# Designing a minibinder for an archaeal protein

The target was a putative ATP-dependent zinc protease domain-containing protein from a Candidatus Woesearchaeota archaeon.

Target sequence (possibly a single domain): MEKRAVYKGKSVVGLVEDVTVFGKNKGKKLRARIDTGATKSSIDKDLVKELGIGPVIGKRWVKSAHGTTLRPVVKIKIKLSKRKMNYKFTIADRKHMRYKILIGQNILQKHFLIDPSK

Starting binder sequence: MKKKKLTFEEAFKEFMKFLEELDKETDISWTVVVQMLKILIKRLEENGVELKMNEPEREFVELSFKMEPEKVEISEEDLKKFEEFLDKLFQ

Backbone model:
Amino acid sequence: MEKRAVYKGKSVVGLVEDVTVFGKNKGKKLRARIDTGATKSSIDKDLVKELGIGPVIGKRWVKSAHGTTLRPVVKIKIKLSKRKMNYKFTIADRKHMRYKILIGQNILQKHFLIDPSK
Amino acid sequence: MKKKKLTFEEAFKEFMKFLEELDKETDISWTVVVQMLKILIKRLEENGVELKMNEPEREFVELSFKMEPEKVEISEEDLKKFEEFLDKLFQ
Repeated sequence: MEKRAVYKGKSVVGLVEDVTVFGKNKGKKLRARIDTGATKSSIDKDLVKELGIGPVIGKRWVKSAHGTTLRPVVKIKIKLSKRKMNYKFTIADRKHMRYKILIGQNILQKHFLIDPSK
Repeated sequence: MKKKKLTFEEAFKEFMKFLEELDKETDISWTVVVQMLKILIKRLEENGVELKMNEPEREFVELSFKMEPEKVEISEEDLKKFEEFLDKLFQ
């Protein structure tokens, strides 16, 4: 069995997965990047506005090539590999990125294992 | 009478440094950050500073306006520090 959905009670995910993002009164299913190199998860600002997601519950300093900047944090209910739970997301401008949602270590370390072949 | 003219880039760098230091001391909320940014932009415009933004600066400003939270009161301590920052910035 090369492709596993579950291993030792954890959900198995690949490098790109379907994620349902739940907003105020609706959900939207999107392809999300699974990124073990990112400490925190992020979501595009326009998607947040589209789905009526909020309130802002925190902030996060983010380092980049251009220096340090500050981004807002929201809590979002998502469904990833049959798990429907609330997670923290940093809001960013991802208008030029292929994936509007990036799933990072803060989500992956809890209930997931990574299989790049999936 | 010619002084070194403040640029948006210089003001933004100093503002980020101020926010980072203030946040270490008092764990300021996103709401406070947005309110302070709005005051800063208003003061820059009043002082004739052109709002010419590079991409990281524009991203921060756009996020602040798109994710505008409900207003809260800024503590007297934080407001005093911010007023001191503004005074120094525009000297």

All structures and binding outcomes described here were computed, and none was measured experimentally.

## 1. Lys66→Tyr

The binder mutation Lys66→Tyr, in helix 3, was predicted to boost binding. Lysine had formed a salt bridge with target Asp46 but sat close to the like charges of target Lys45 and Lys49. Tyrosine packed against both lysines and hydrogen-bonded to Lys45 and Asp46, probably relieving repulsion while preserving a polar contact. This variant became the template for subsequent mutations.

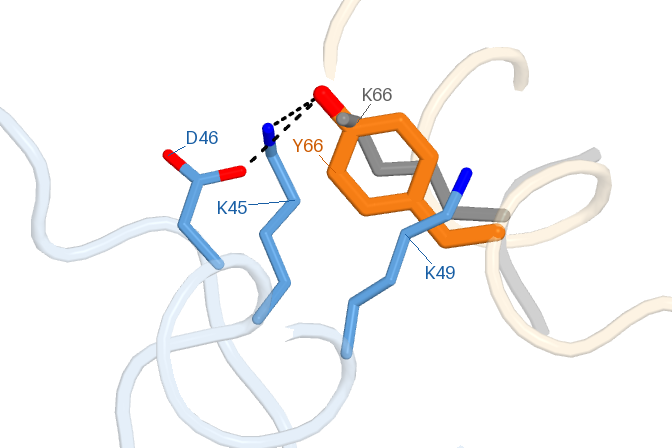
Lys66→Tyr beside target Lys45, Asp46 and Lys49, with the old side chain gray, the new one orange and target residues blue. These views use one predicted model apiece and draw its polar contacts as dashes; the text goes by what most predictions agree on, which may be fewer bonds.

## 2. Glu55→Arg/Leu63→Asp

With Glu55→Arg/Leu63→Asp, both in helix 3, the modelled interface deteriorated sharply, and the binder could not be placed reliably. Glu55 had paired with target Lys95, while Leu63 had rested against target Lys45, Pro72 and Ile91. Either reversing the first charge or forcing a carboxylate into the largely nonpolar second site could have been costly.

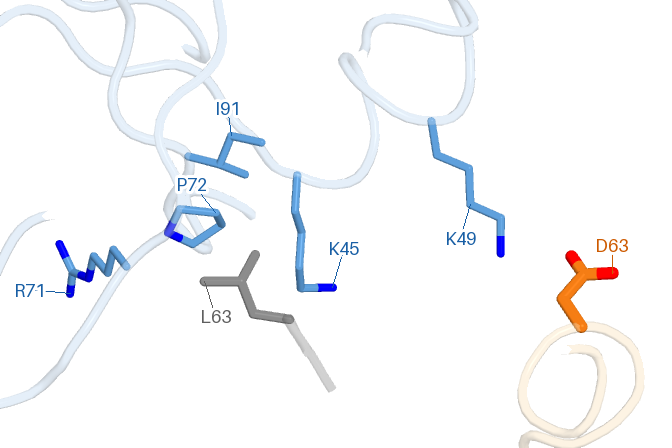
Leu63→Asp, laid onto the template's pose, near target Lys45, Pro72 and Ile91.

## 3. Met16→Asp/Leu63→Pro/Tyr66→Glu/Met67→Tyr

Predicted binding was greatly reduced by Met16→Asp/Leu63→Pro/Tyr66→Glu/Met67→Tyr, which left no dependable pose. In the template, Met16 of helix 1 touched target Trp61 and Thr69, and loop residue Met67 touched target Val56 and Ile91. The variant replaced both, removed the recently added tyrosine and put a helix-breaking proline in helix 3, so no single cause could be assigned.

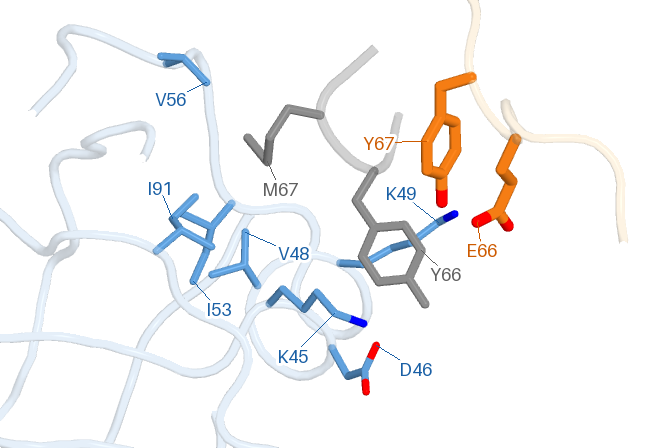
Tyr66→Glu/Met67→Tyr, laid onto the template's pose, near target Lys45, Asp46, Val56 and Ile91.

## 4. Leu19→Glu/Val33→Ile

Leu19→Glu/Val33→Ile, in helices 1 and 2, was predicted to diminish binding. Leu19 had packed on target Trp61, whereas glutamate hydrogen-bonded to it and formed a salt bridge with target Lys59. However, binder Glu20 and Asp23 lost contacts with Trp61, and binder Asp27 lost its bridge to Lys59. Ile33 only grazed target Leu70, against which valine had packed. The new polar contacts apparently displaced existing ones.

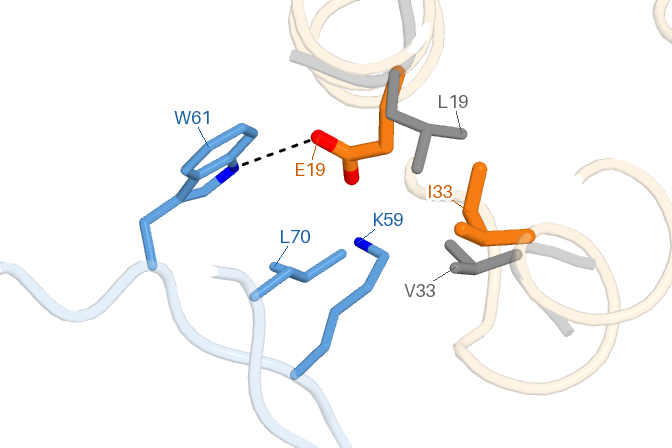
Leu19→Glu/Val33→Ile with target Lys59, Trp61 and Leu70.

## 5. Glu55→Ala/Pro56→Ala/Phe60→Tyr/Met67→Lys

The modelled interface deteriorated markedly with Glu55→Ala/Pro56→Ala/Phe60→Tyr/Met67→Lys. In helix 3, Ala55 gave up the bridge to target Lys95, Ala56 still touched target His66, and Tyr60 added a hydrogen bond to the backbone of target Leu70. Lys67 lost methionine's packing on target Val56 and Ile91, plausibly because a charged side chain suited that hydrophobic surface poorly.

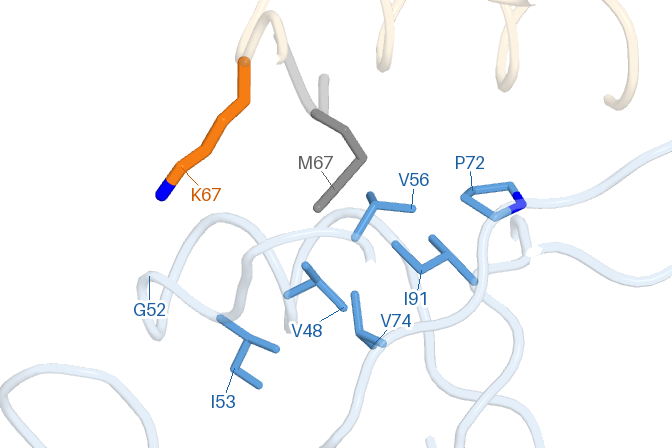
Met67→Lys near target Gly52, Ile53, Val56 and Ile91.

## 6. Met67→Phe/Glu70→Lys

Predicted binding was improved by Met67→Phe/Glu70→Lys, both in the loop after helix 3. Phenylalanine kept the contact with target Ile91 and exchanged target Val56 for Lys45, Val48 and Lys49 on the target's helix. Binder position 70 made no persistent contact either way. The ring's broader packing offered a likely explanation, although the mutations were not separated. Both entered the template.

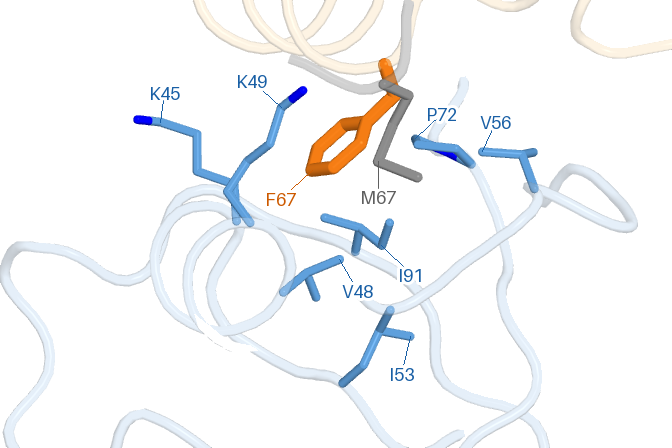
Met67→Phe among target Lys45, Val48, Lys49, Val56 and Ile91.

## 7. Phe12→Tyr/Glu20→Asn/Ser64→Phe/Tyr66→Ala

Phe12→Tyr/Glu20→Asn/Ser64→Phe/Tyr66→Ala was predicted to diminish binding severely. The two helix 1 mutations changed few contacts, and Phe64 in helix 3 merely brushed target Leu70. The clearest loss was at binder position 66, where alanine was too short to reproduce tyrosine's packing on target Lys45 and Lys49 or its hydrogen bond to target Asp46.

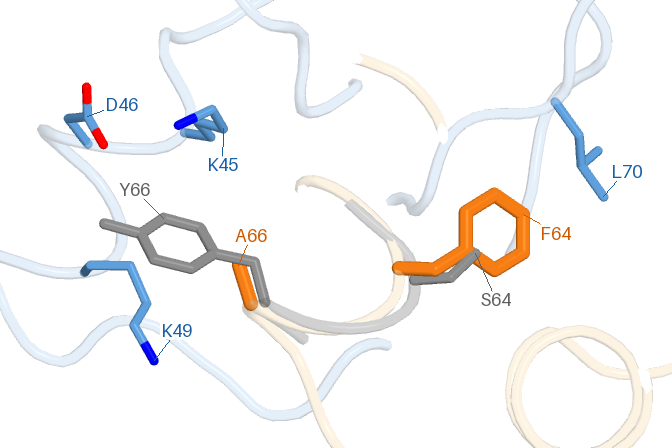
Tyr66→Ala/Ser64→Phe with target Lys45, Asp46, Lys49 and Leu70.

## 8. Lys13→Gln/Leu44→Ala

Lys13→Gln/Leu44→Ala reduced predicted binding. Neither position, in helices 1 and 2 respectively, touched the target consistently before or after, so the contacts did not explain the result. Shortening the leucine might have loosened the binder's own packing.

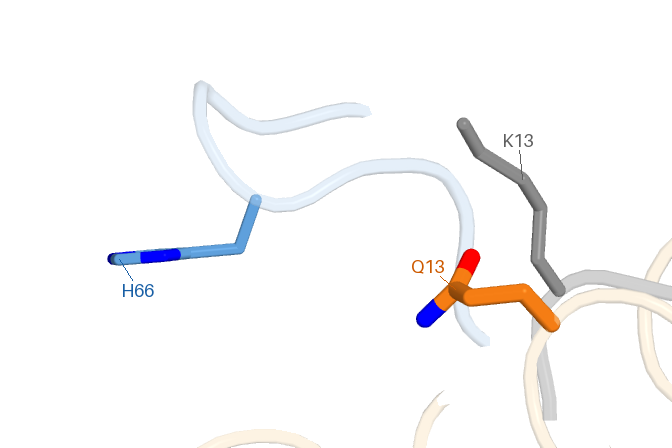
Lys13→Gln with target His66.

## 9. Glu20→Asp/Phe67→Trp

With Glu20→Asp/Phe67→Trp, the modelled interface deteriorated. The shorter acid in helix 1 still met target Trp61. Trp67 retained target Val48 and Ile91 and reached target Val56, but lost target Lys45 and Lys49. The larger ring may have fitted less well against the target's helix.

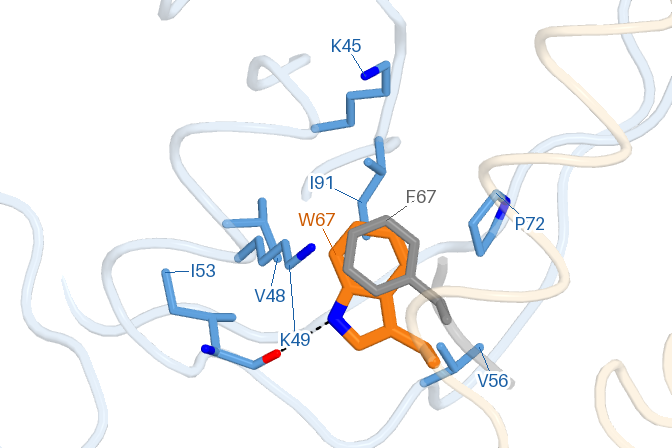
Phe67→Trp among target Lys45, Val48, Lys49, Val56 and Ile91.

## 10. Met16→Ile/Leu19→Glu

A large reduction in predicted binding followed Met16→Ile/Leu19→Glu in helix 1. Binder residue 16 shifted from target Thr68 and Thr69 to Trp61 and Leu70. Glu19 again bridged to target Lys59, and binder Glu20 and Asp23 again lost contacts with Trp61. The repetition suggested that an acid at position 19 disturbed the helix's seating.

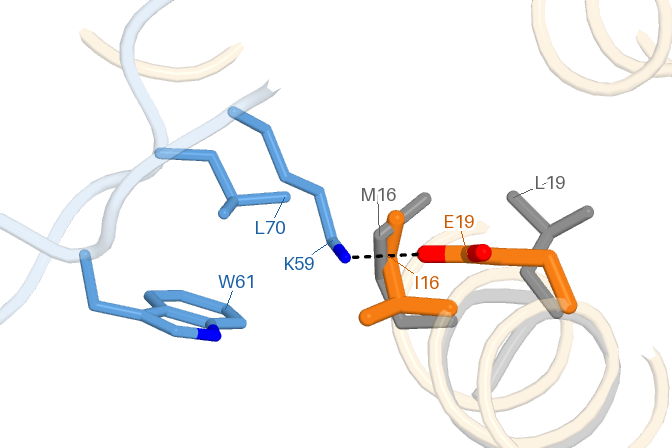
Met16→Ile/Leu19→Glu near target Lys59, Trp61 and Leu70, with the old binder laid onto the new pose.

## 11. Leu19→Ile/Trp30→Glu

Leu19→Ile/Trp30→Glu greatly reduced predicted binding, and no credible complex emerged. Trp30, in helix 2, had spread across target Val56, Leu70, Arg71 and Pro72. Replacing this broad ring with a smaller, charged group was probably more disruptive than exchanging leucine for its isomer beside target Trp61.

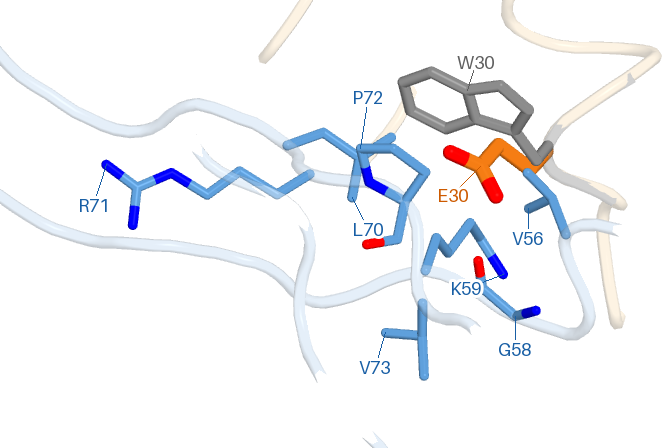
Trp30→Glu, laid onto the template's pose, near target Val56, Leu70, Arg71 and Pro72.

## 12. Leu19→Tyr/Glu20→Asp/Val33→Ile/Glu59→Arg

The modelled interface deteriorated drastically with Leu19→Tyr/Glu20→Asp/Val33→Ile/Glu59→Arg, leaving the binder's position uncertain. Glu59, in helix 3, had formed a salt bridge with target Arg71 and a hydrogen bond to the backbone of target Asp93. Arginine would have confronted Arg71 with a like charge, though the other mutations also altered side chains resting on target Trp61 and Leu70.

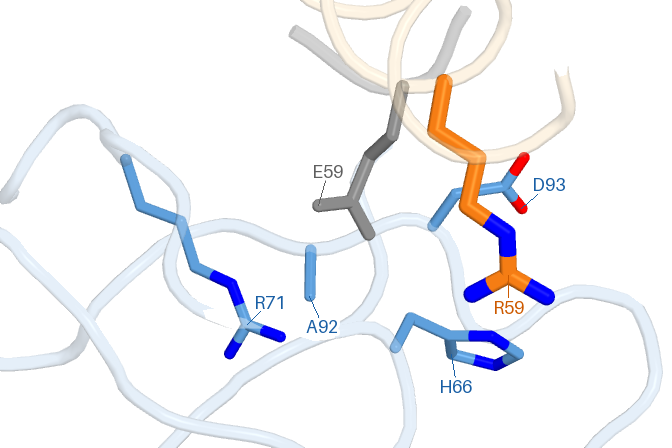
Glu59→Arg near target Arg71, Ala92 and Asp93.

## 13. Phe60→Val/Leu63→Trp

Phe60→Val/Leu63→Trp, in helix 3, was predicted to diminish binding heavily and yielded no trustworthy pose. Both replacements were hydrophobic, which pointed to shape as the problem. Valine may have fallen short of target Leu70, where phenylalanine had packed, and tryptophan may have crowded leucine's site between target Lys45, Pro72 and Ile91.

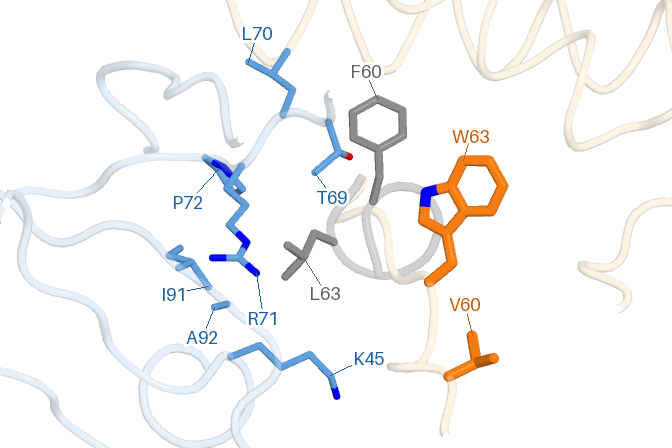
Leu63→Trp/Phe60→Val, laid onto the template's pose, near target Lys45, Leu70, Pro72 and Ile91.

## 14. Leu19→Pro/Glu20→Asp/Asp27→Glu/Arg58→Glu

Predicted binding fell steeply with Leu19→Pro/Glu20→Asp/Asp27→Glu/Arg58→Glu, and the pose was again unreliable. Proline risked distorting helix 1 where binder residues 19 and 20 met target Trp61. Loop residue Asp27 had paired with target Lys59, and Arg58 of helix 3 with target Asp93. The mutations lengthened the first acid and made the second pairing potentially repulsive.

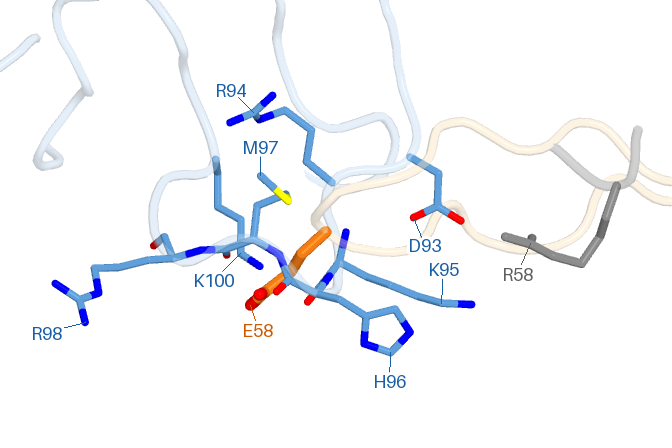
Arg58→Glu, laid onto the template's pose, near target Asp93 and Lys95.

## 15. Glu9→Lys/Lys13→Gln/Ser64→Ala/Phe82→Leu

The modelled interface improved with Glu9→Lys/Lys13→Gln/Ser64→Ala/Phe82→Leu. These positions, in helices 1, 3 and 4, made no lasting target contact in either design, so the gain had no direct explanation. Alanine's preference for helices might have helped, but no mutation could be credited individually. All four were carried into the template.

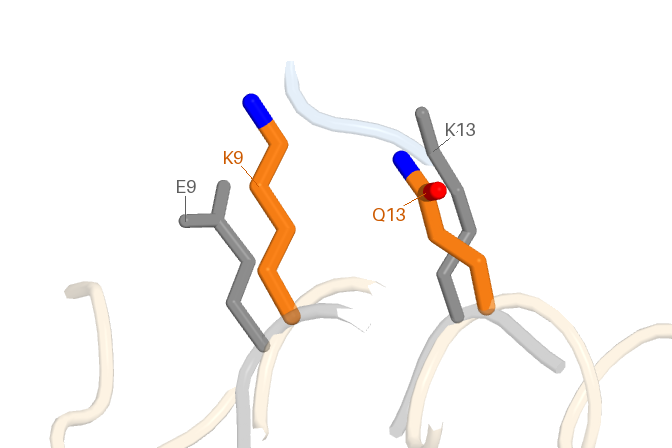
Glu9→Lys/Lys13→Gln, with no target residue close enough to be drawn.

## 16. Asp23→His/Asn54→Tyr/Glu57→Asp/Leu63→Phe

Asp23→His/Asn54→Tyr/Glu57→Asp/Leu63→Phe greatly reduced predicted binding. His23, in helix 1, lost aspartate's salt bridge with target Lys59 and hydrogen bond to target Trp61. Binder positions 54 and 57 lost only marginal contacts. Phe63 touched more of the target than leucine had, but binder Trp30 left target Arg71 and binder Arg58 left target Asp93. Wider contact at one position did not ensure a better overall fit.

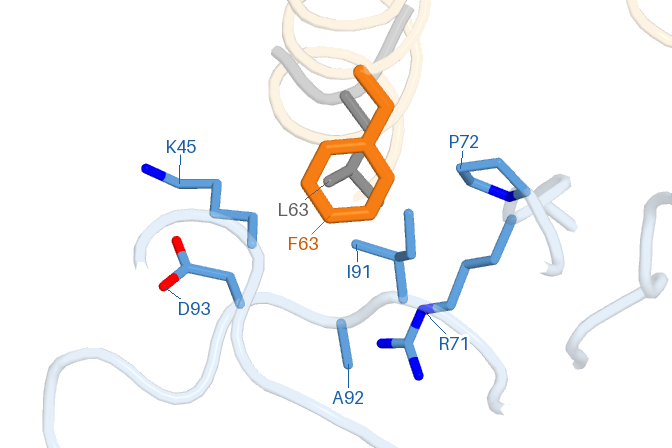
Leu63→Phe among target Lys45, Arg71, Pro72, Ile91, Ala92 and Asp93.

## 17. Leu19→Met

Leu19→Met left predicted binding essentially unchanged. Methionine packed on target Trp61 as leucine had, suggesting that this helix 1 position tolerated another nonpolar side chain of similar size. The template kept leucine.

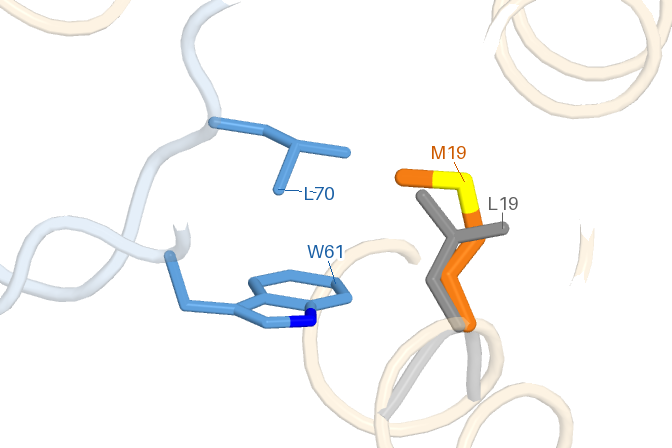
Leu19→Met beside target Trp61 and Leu70.

## 18. Phe67→Leu

The loop mutation Phe67→Leu was predicted to diminish binding. Leucine touched target Pro72 and Ile91 but no longer covered target Lys45, Val48 and Lys49. Binder Phe12, Met16 and Arg58 also lost contacts. This single mutation supported the inference that phenylalanine's shape mattered beyond its hydrophobicity.

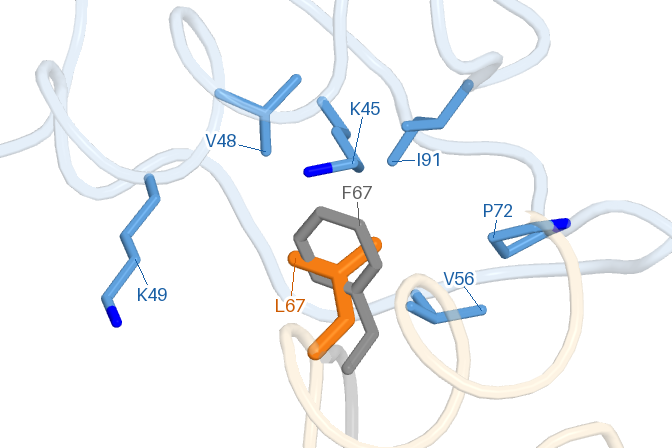
Phe67→Leu among target Lys45, Val48, Lys49, Pro72 and Ile91.

## 19. Leu19→Asp

With Leu19→Asp alone, the modelled interface deteriorated substantially. Aspartate scarcely reached target Trp61, and neighbors in helix 1 rearranged: binder Phe12 lost target Thr69, while binder Met16 moved from the target's threonines to Trp61. A short, charged side chain apparently could not replace nonpolar packing on the indole ring.

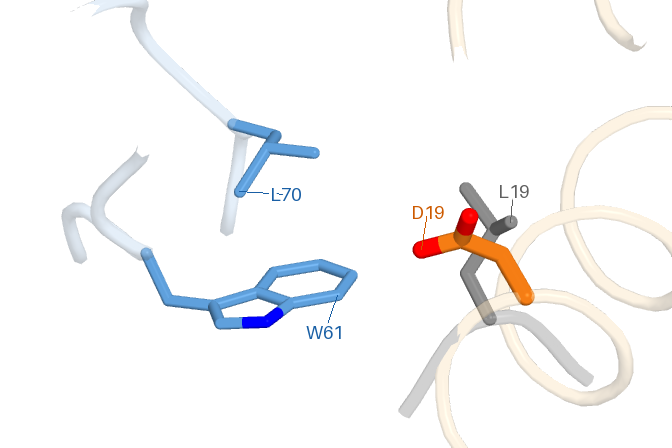
Leu19→Asp beside target Trp61 and Leu70.

## The final design and the target's preferences

Variant 15 was the best design, with a confidently modelled interface and predicted binding far above that of the starting binder. It carried Glu9→Lys/Lys13→Gln/Ser64→Ala/Lys66→Tyr/Met67→Phe/Glu70→Lys/Phe82→Leu.

Final binder sequence: MKKKKLTFKEAFQEFMKFLEELDKETDISWTVVVQMLKILIKRLEENGVELKMNEPEREFVELAFYFEPKKVEISEEDLKKLEEFLDKLFQ

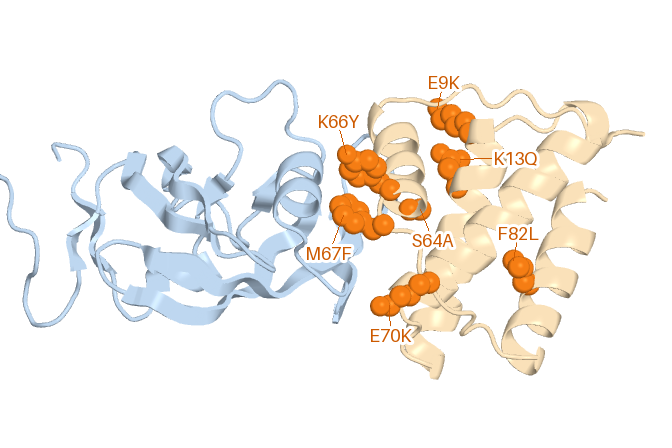
The final complex, with the target pale blue, the binder pale orange and side chains that differ from the start shown as orange spheres.

The predictions favored well-fitted nonpolar side chains across the target's strands. Single mutations supported leucine or methionine at binder position 19, against target Trp61. Evidence from combined mutations favored keeping binder Trp30 and Phe60 over target Leu70, and binder Leu63 against target Pro72 and Ile91. At the target's helix, the models preferred aromatic rings: binder Tyr66, which both packed and hydrogen-bonded, and binder Phe67, which covered target Lys45, Val48 and Lys49.

Around this packing, the favored designs retained complementary charges, with binder Asp23 and Asp27 facing target Lys59, binder Glu59 facing target Arg71, and binder Arg58 facing target Asp93. The predictions argued against an acid at binder position 19, and against lysine at 66 or leucine at 67. Less conclusively, because other mutations accompanied them, they disfavored charges at 30, 63 and 67, bulky rings at 63, tryptophan at 67, reversed salt bridges and new prolines within the contacting helices.